Biochemist: A tryptophan on one of the target's helices marks the site, among phenylalanines and acidic side chains. The target is a ProQ/FinO domain-containing protein, possibly just one domain of it: MNRRITAVSKDFYNRRMGELVKQFPNVFNKSLPMPLAIGVHKVLAEQTDFTRKEINALLSVWTRRHEYVCAAVTHGFRVDLNGEFVEEISEEHLYGFSRAFDNLTKKQKAGFTRRWNRADTTDQFVCEPFECYVEAKVEEPVQTEEVCQECLI

The starting design is a 63-residue minibinder: SAETRALLELVDRLEGAPPTHERLAKIYQIYRLFKARGLHREAEYARQAADRFLRRWRELAAQ

A model of the two together, with the target as the first chain:
């Protein structure tokens, strides 16, 4: 659970996020989530009875989970609510996820690796989910302003 | 180098396999690795492989 002081209550999160997981299982998978398209908040508000405020609160917790951070650095691209490719994660956002990734525990990374390898039974080759990412770590963007880590999706 | 050749062969195999998010992710990982190493021709090859992979995936989904 993300420990933001302004985070939603656990009861609210468990009930309402569970509804999103059931309605959009292609992207809201607790174990192997997909990185979300920029603008997904608007699409969710149009397709559900959730308010923008509720969606913002839920996704702020969801996208800070270690599973989501791992998925972001592993995939490097975003999908829509149907799971269809939309765009690459920008270098600025990928750098933000790389900073969050560096703060994850070895146990969290190993857990994601096991689930990832189990899901991809046909690819027996070489790149573990993080190996190529670690070596190819995104360079820090030109610093005129810092990217807000708390707004990272 | 031998590693670069192995990665290019992996890109070819990934492109030829049935499309999944995990396989697309691996092509993009190799692309970013080639960029980081300054192997720009190889990076462009992997990027084009990802584009062909996505076009084929969309065509298969339309059938």
């Amino acid at each position: 659970m993300n420990r933001r002081i302004t985070a939603v209550s656990k009861d609210f999160y468990n009930r309402r996020m569970g509804e999103l997981v059931k309605q959009f299982p292609n992207v809201f998978n607790k174990s192997l989530p997909m990185p979300l398209a920029i603008g997904v908040h608007k699409v969710l508000a149009e397709q559900t009875d959730f308010t923008r405020k509720e969606i913002n609160a839920l996704l702020s917790v969801w996208t800070r989970r270690h599973e989501y951070v791992c998925a972001a650095v592993t995939h490097g691209f975003r999908v829509d609510l149907n799971g269809e490719f939309v765009e690459e994660i920008s270098e600025e956002h990928l750098y933000g996820f790389s900073r969050a990734f560096d703060n994850l525990t070895k146990k969290q990374k190993a857990g994601f690796t096991r689930r990832w390898n189990r899901a991809d039974t046909t690819d027996q080759f070489v790149c573990e989910p993080f190996e190529c990412y670690v070596e190819a770590k995104v360079e820090e963007p030109v610093q005129t302003e810092e990217v807000c880590q708390e707004c990272l999706i | 180098s031998a590693e670069t050749r192995a990665l290019l062969e992996l890109v070819d195999r990934l492109e030829g396999a049935p499309p999944t998010h995990e396989r697309l992710a691996k092509i993009y990982q190799i692309y970013r690795l080639f960029k980081a190493r300054g192997l720009h021709r190889e990076a462009e090859y992997a990027r084009q492989a990802a584009d062909r992979f996505l076009r084929r995936w969309r065509e298969l989904a339309a059938q």

How do they meet?

Structural biologist: The binder's second helix lies across the target's Trp116, Phe77 and Phe85, with the first and third helices contributing further contacts. Every structure and binding verdict here is computed, not measured. Each candidate is compared with the working design, meaning the best so far.

Biochemist: Is phenylalanine in place of the binder's Leu33 a favourable mutation?

Structural biologist: No, it is predicted to be strongly unfavourable. Leu33, in the second helix, rests against the target's Glu135 and Ala136. With phenylalanine there is no reliable placement of the binder. A rigid ring may be too bulky for the space that leucine fills.

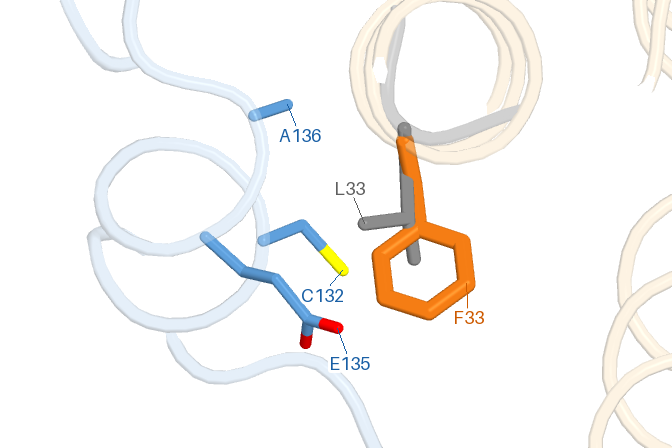
Phenylalanine (orange) in place of Leu33 (gray), overlaid on the earlier pose, with the target's Cys132, Glu135 and Ala136 in blue. The close-ups each come from a single predicted structure, whose polar contacts are dashed; only those that persist from model to model count as bonds in the text.

Biochemist: True or false: isoleucine in place of Lys26 would impair recognition of the target.

Structural biologist: True, predicted recognition is much worse. This second-helix lysine forms a salt bridge with the target's Asp120, and the candidate has no convincing bound arrangement. A short, branched hydrocarbon probably suits this acidic loop less well than a long, flexible chain with a polar tip.

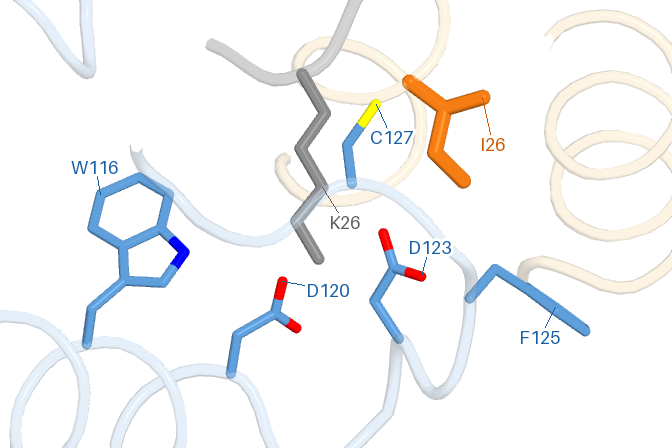
Isoleucine in place of Lys26, overlaid on the earlier pose, near the target's Trp116, Asp120 and Asp123.

Biochemist: Would you label alanine in place of Arg37 a gain, a loss or neutral?

Structural biologist: Neutral for predicted binding, so the working design keeps arginine. Alanine gives up a salt bridge from the second helix to the target's Glu135 and makes no lasting contact. The binder's Leu10 also shifts from the target's Phe125 to Val126. That bridge appears dispensable.

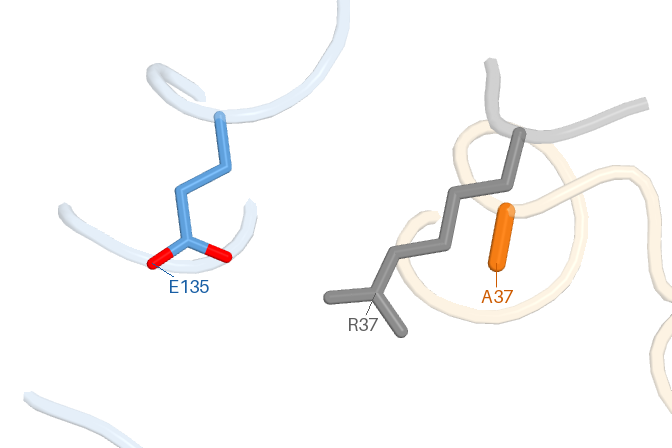
Alanine in place of Arg37, with the target's Glu135.

Biochemist: Is alanine in place of Arg47 worth pursuing?

Structural biologist: No, it is expected to bind far worse. Arg47 reaches from the third helix to pair with Glu88 on a target strand, and with alanine the docking becomes uncertain. I infer that this glutamate needs a positive partner, which a methyl group cannot supply.

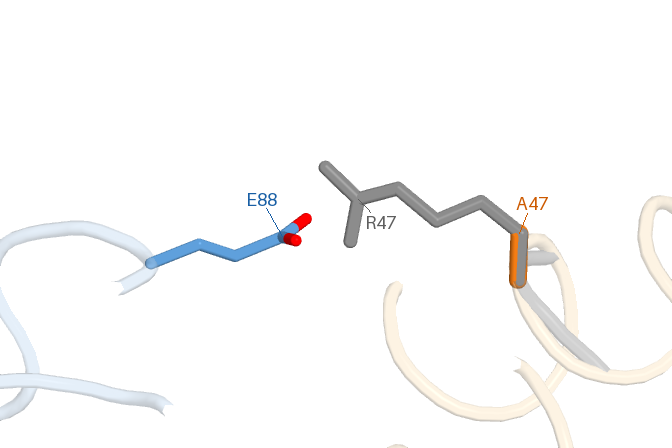
Alanine in place of Arg47, overlaid on the earlier pose, with the target's Glu88.

Biochemist: Does glutamate in place of Arg32 favour binding?

Structural biologist: No, the prediction is heavily unfavourable. Arg32, in the second helix, only grazes the target around Val73 to Gly76, Leu94 and Ala136, yet the candidate cannot be placed reliably. Those light contacts don't explain so large a loss, though adding negative charge to an acidic site could contribute.

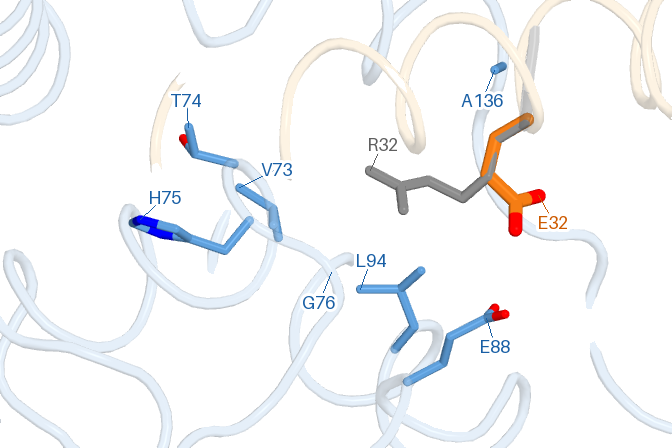
Glutamate in place of Arg32, overlaid on the earlier pose, near the target's Val73, His75, Glu88 and Leu94.

Biochemist: Would proline in place of His21 impair recognition, or not?

Structural biologist: It would, as modelled. His21, early in the second helix, touches the target's Met34, Phe77 and Gly83 and hydrogen-bonds to the Gly83 backbone. Proline leaves the binding geometry unresolved. Its side chain cannot make that hydrogen bond and has less reach, which plausibly accounts for the loss.

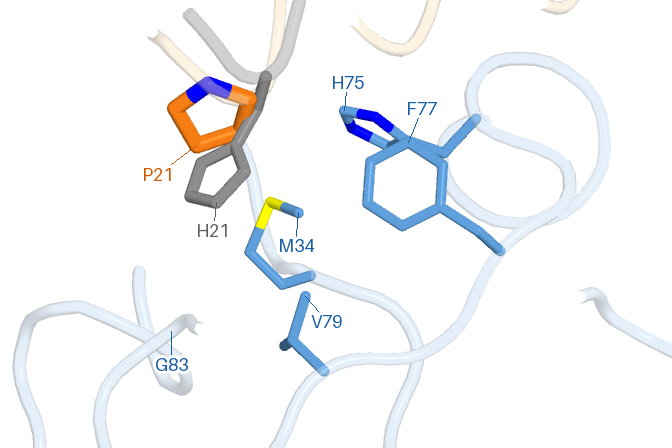
Proline in place of His21, with the target's Met34, Phe77 and Gly83.

Biochemist: Gain, loss or neutral for threonine in place of Tyr28?

Structural biologist: A large predicted loss. Tyr28, midway along the second helix, lies against the target's Phe77, Phe85 and Glu88. No dependable complex emerges with threonine. It keeps a hydroxyl but lacks the ring, suggesting that the broad aromatic surface is what suits this patch.

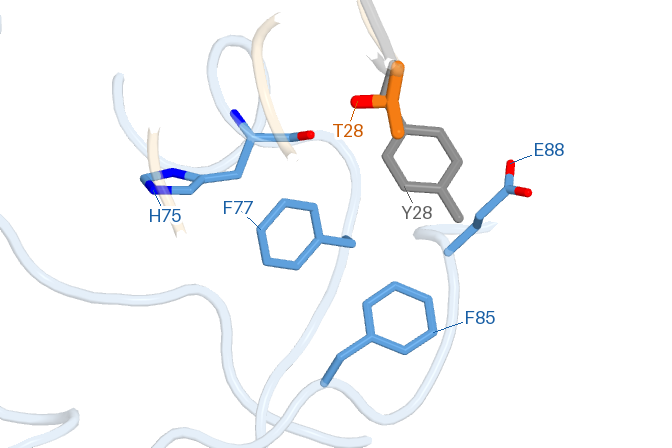
Threonine in place of Tyr28, overlaid on the earlier pose, with the target's Phe77, Phe85 and Glu88.

Biochemist: Is proline in place of Tyr28 a candidate to pursue?

Structural biologist: No, computed binding is far weaker, and the binder's position is again uncertain. The aromatic ring that meets the target's phenylalanines is gone. Proline also lacks the backbone hydrogen used in helical bonding, so it may distort the helix.

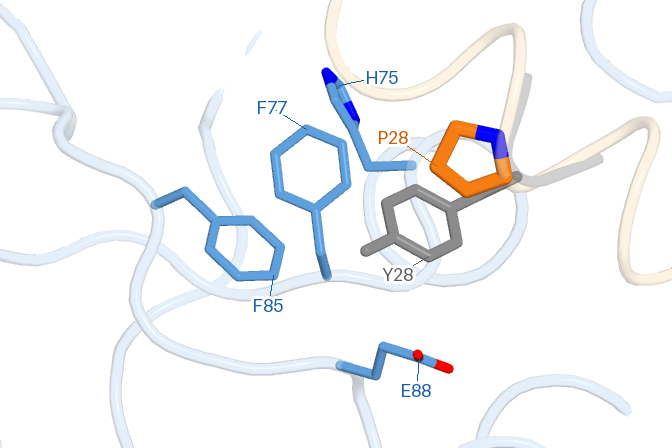
Proline in place of Tyr28, overlaid on the earlier pose, with the target's His75, Phe77 and Phe85.

Biochemist: Is tyrosine in place of Arg32 favourable?

Structural biologist: No, it is predicted to be very unfavourable. Arginine's glancing contacts give way to no trustworthy arrangement at all. Since an uncharged ring fares badly just as glutamate does, repulsion alone is unlikely to explain both. Arginine's positive charge or flexible reach may matter.

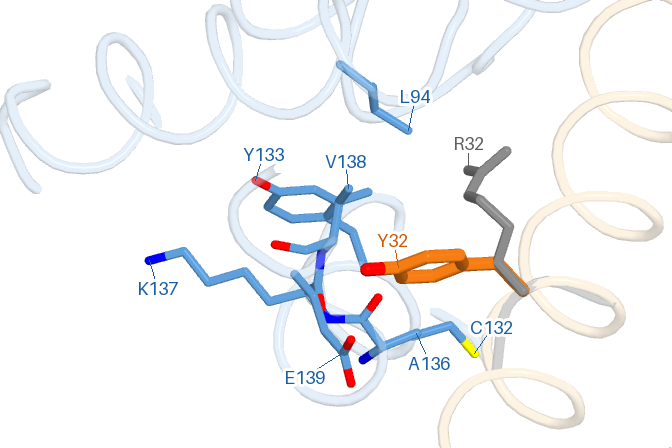
Tyrosine in place of Arg32, overlaid on the earlier pose, near the target's Leu94, Cys132, Tyr133 and Ala136.

Biochemist: True or false: alanine in place of Leu10 would impair recognition.

Structural biologist: False, predicted recognition improves, and Ala10 enters the working design. Both side chains touch the target's Phe125 from the first helix, so the contacts don't explain the gain. Perhaps the smaller one lets that ring settle more comfortably.

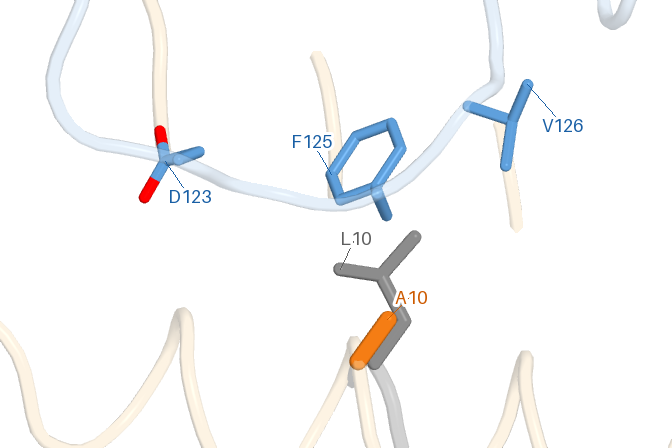
Alanine in place of Leu10, with the target's Asp123, Phe125 and Val126.

Biochemist: How would you label histidine in place of Glu22?

Structural biologist: A predicted gain, and it is carried forward. Glu22, early in the second helix, sits against the target's Trp116 and Asp120. Histidine keeps both contacts and adds hydrogen bonds to the tryptophan, including its backbone. Removing a negative charge beside Asp120 probably helps too. Meanwhile the binder's Lys26 trades its Asp120 salt bridge for a hydrogen bond to the target's Asp123 backbone, so that bridge seems not to be essential.

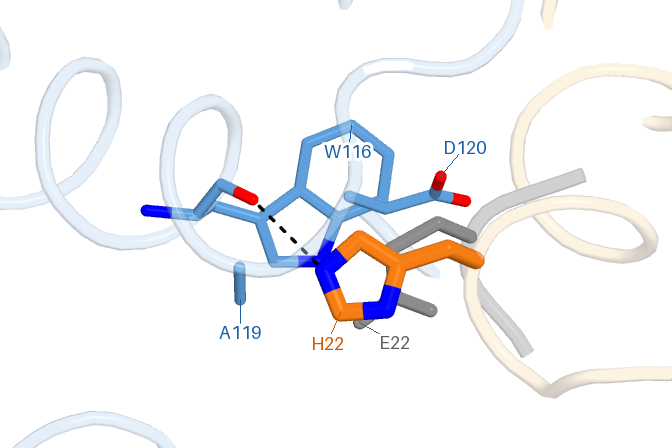
Histidine in place of Glu22, with the target's Trp116, Ala119 and Asp120.

Biochemist: Is tyrosine in place of Gln29 worth taking further?

Structural biologist: No, it is expected to bind worse. Gln29, in the second helix, hydrogen-bonds to the target's Thr74 backbone. Tyrosine bonds to the Glu128 backbone instead and spreads over the target's Thr74, Trp116, Phe125, Cys127, Pro129 and Cys132. Although the binder's Thr20 gains a hydrogen bond to Asp120, its His21 loses Phe77, and its His22 loses the packing and backbone bond with Trp116. Its Glu3 also approaches the target's like-charged Glu131. The ring seems to win local contact at the expense of the wider fit.

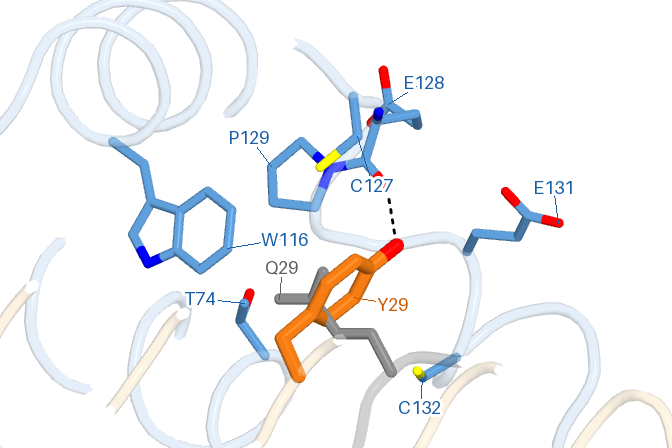
Tyrosine in place of Gln29, with the target's Thr74, Trp116, Glu128 and Pro129.

Biochemist: Does lysine in place of Tyr31 count as favourable?

Structural biologist: Yes, the prediction is favourable, and Lys31 joins Ala10 and His22 in the working design. The tyrosine has no persistent target contact, whereas lysine reaches from the second helix to form a salt bridge with the target's Glu88. The binder's Arg47 loses its own bridge to that glutamate, and Lys26 loses its Asp123 backbone bond. Lysine may simply be the better-placed partner for Glu88.

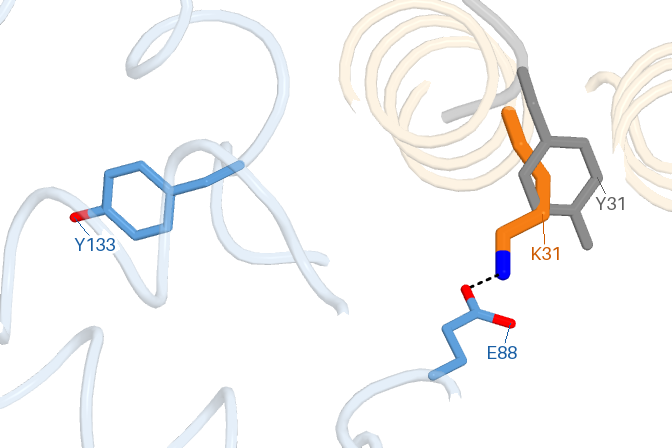
Lysine in place of Tyr31, with the target's Glu88 and Tyr133.

Biochemist: Histidine in place of Lys31 would impair recognition: true or false?

Structural biologist: True, and severely so in the prediction. The Glu88 salt bridge disappears and histidine finds no stable partner. A new contact between the binder's Leu14 and the target's Asp123 does not compensate. Histidine is shorter and mostly uncharged at neutral pH, so like tyrosine it probably offers the glutamate little.

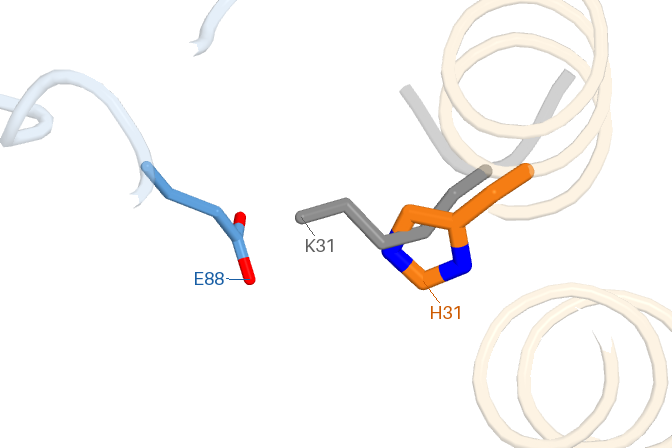
Histidine in place of Lys31, with the target's Glu88.

Biochemist: Is tyrosine in place of Leu54 a gain, a loss or neutral?

Structural biologist: A large computed loss. Leu54, in the third helix, leans on the target's Phe85, and so does tyrosine, leaving the drop unexplained by contacts. The larger ring or its hydroxyl may fit poorly where a compact, nonpolar side chain sits well.

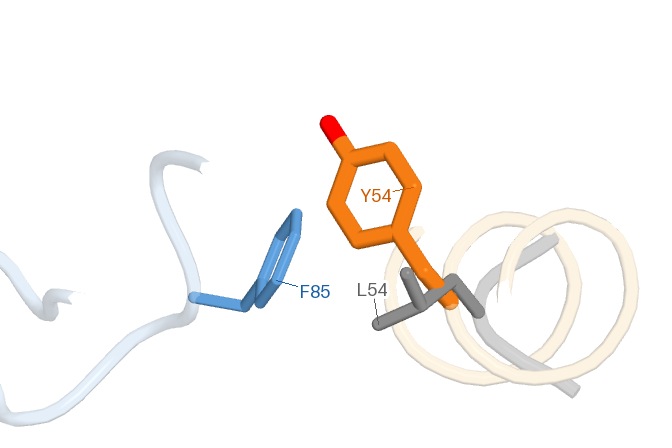
Tyrosine in place of Leu54, with the target's Phe85.

Biochemist: Is serine in place of Ile30 worth pursuing?

Structural biologist: Not for binding, which is predicted to be about the same, so isoleucine stays. Ile30, in the second helix, contacts the target's Val126, while serine merely brushes Phe125. That hydrophobic contact apparently contributes little.

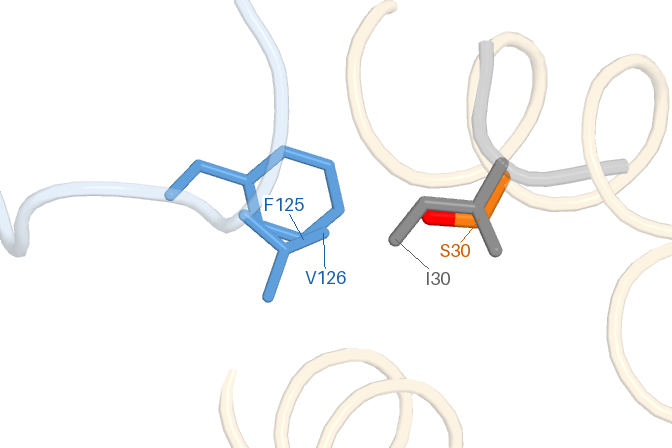
Serine in place of Ile30, with the target's Phe125 and Val126.

Biochemist: Would histidine in place of Tyr28 be favourable?

Structural biologist: No, modelled binding is far worse. Histidine still meets the target's Phe77 and Glu88 but loses Phe85, while the binder's His22 picks up the target's Ala119. Together with threonine and proline, this suggests that the position needs a ring large enough to span both phenylalanines.

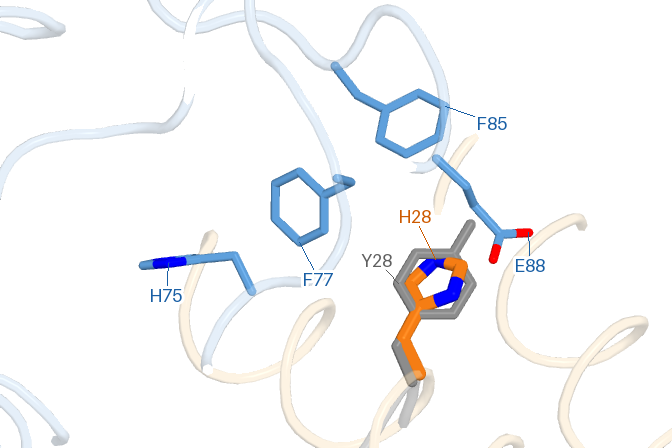
Histidine in place of Tyr28, with the target's Phe77, Phe85 and Glu88.

Biochemist: Which design ranks highest overall?

Structural biologist: The one with alanine in place of Leu10, histidine in place of Glu22 and lysine in place of Tyr31. Its interface is confidently modelled, and it is predicted to bind far better than the start: SAETRALLEAVDRLEGAPPTHHRLAKIYQIKRLFKARGLHREAEYARQAADRFLRRWRELAAQ

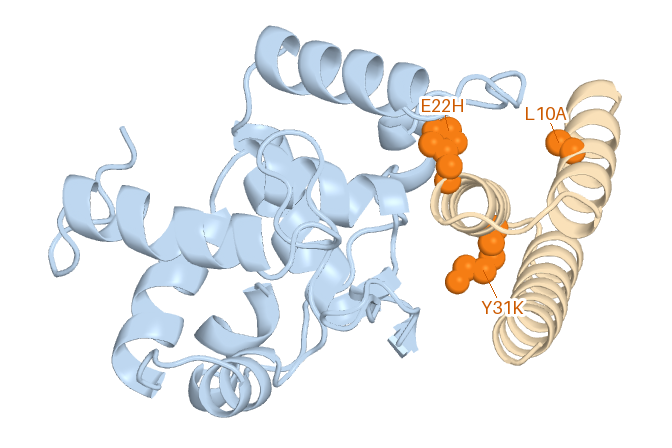
The whole final complex, with the target pale blue, the binder pale orange, and Ala10, His22 and Lys31 as orange spheres.

Biochemist: What does this target want from a binder?

Structural biologist: The predictions favour an interface carried by the second helix. The binder's Tyr28 and Leu24 cover the target's Phe77 and Phe85, supported by Leu54 from the third helix. Hydrogen bonds reach the target's backbone from His21 to Gly83, His22 to Trp116, Gln29 to Thr74 and, in the final complex, Arg32 to Val73.

They also favour long, positive side chains opposite the target's acids, especially Lys31 at Glu88. The binder's Lys35 and Arg23 pair with Glu91 and Asp123, though no mutation tests them. Keep Lys26 and Arg47, whose replacements are costly in the starting design, along with leucine at 33 and a small residue at 10. Binder positions 30 and 37 look more tolerant.

The predictions argue against shrinking Tyr28, putting proline at 21 or 28, placing acids at 22 or 32, or removing the charge at 31. They also disfavour bulky aromatic rings at 29, 32, 33 and 54, even where a ring touches more of the target.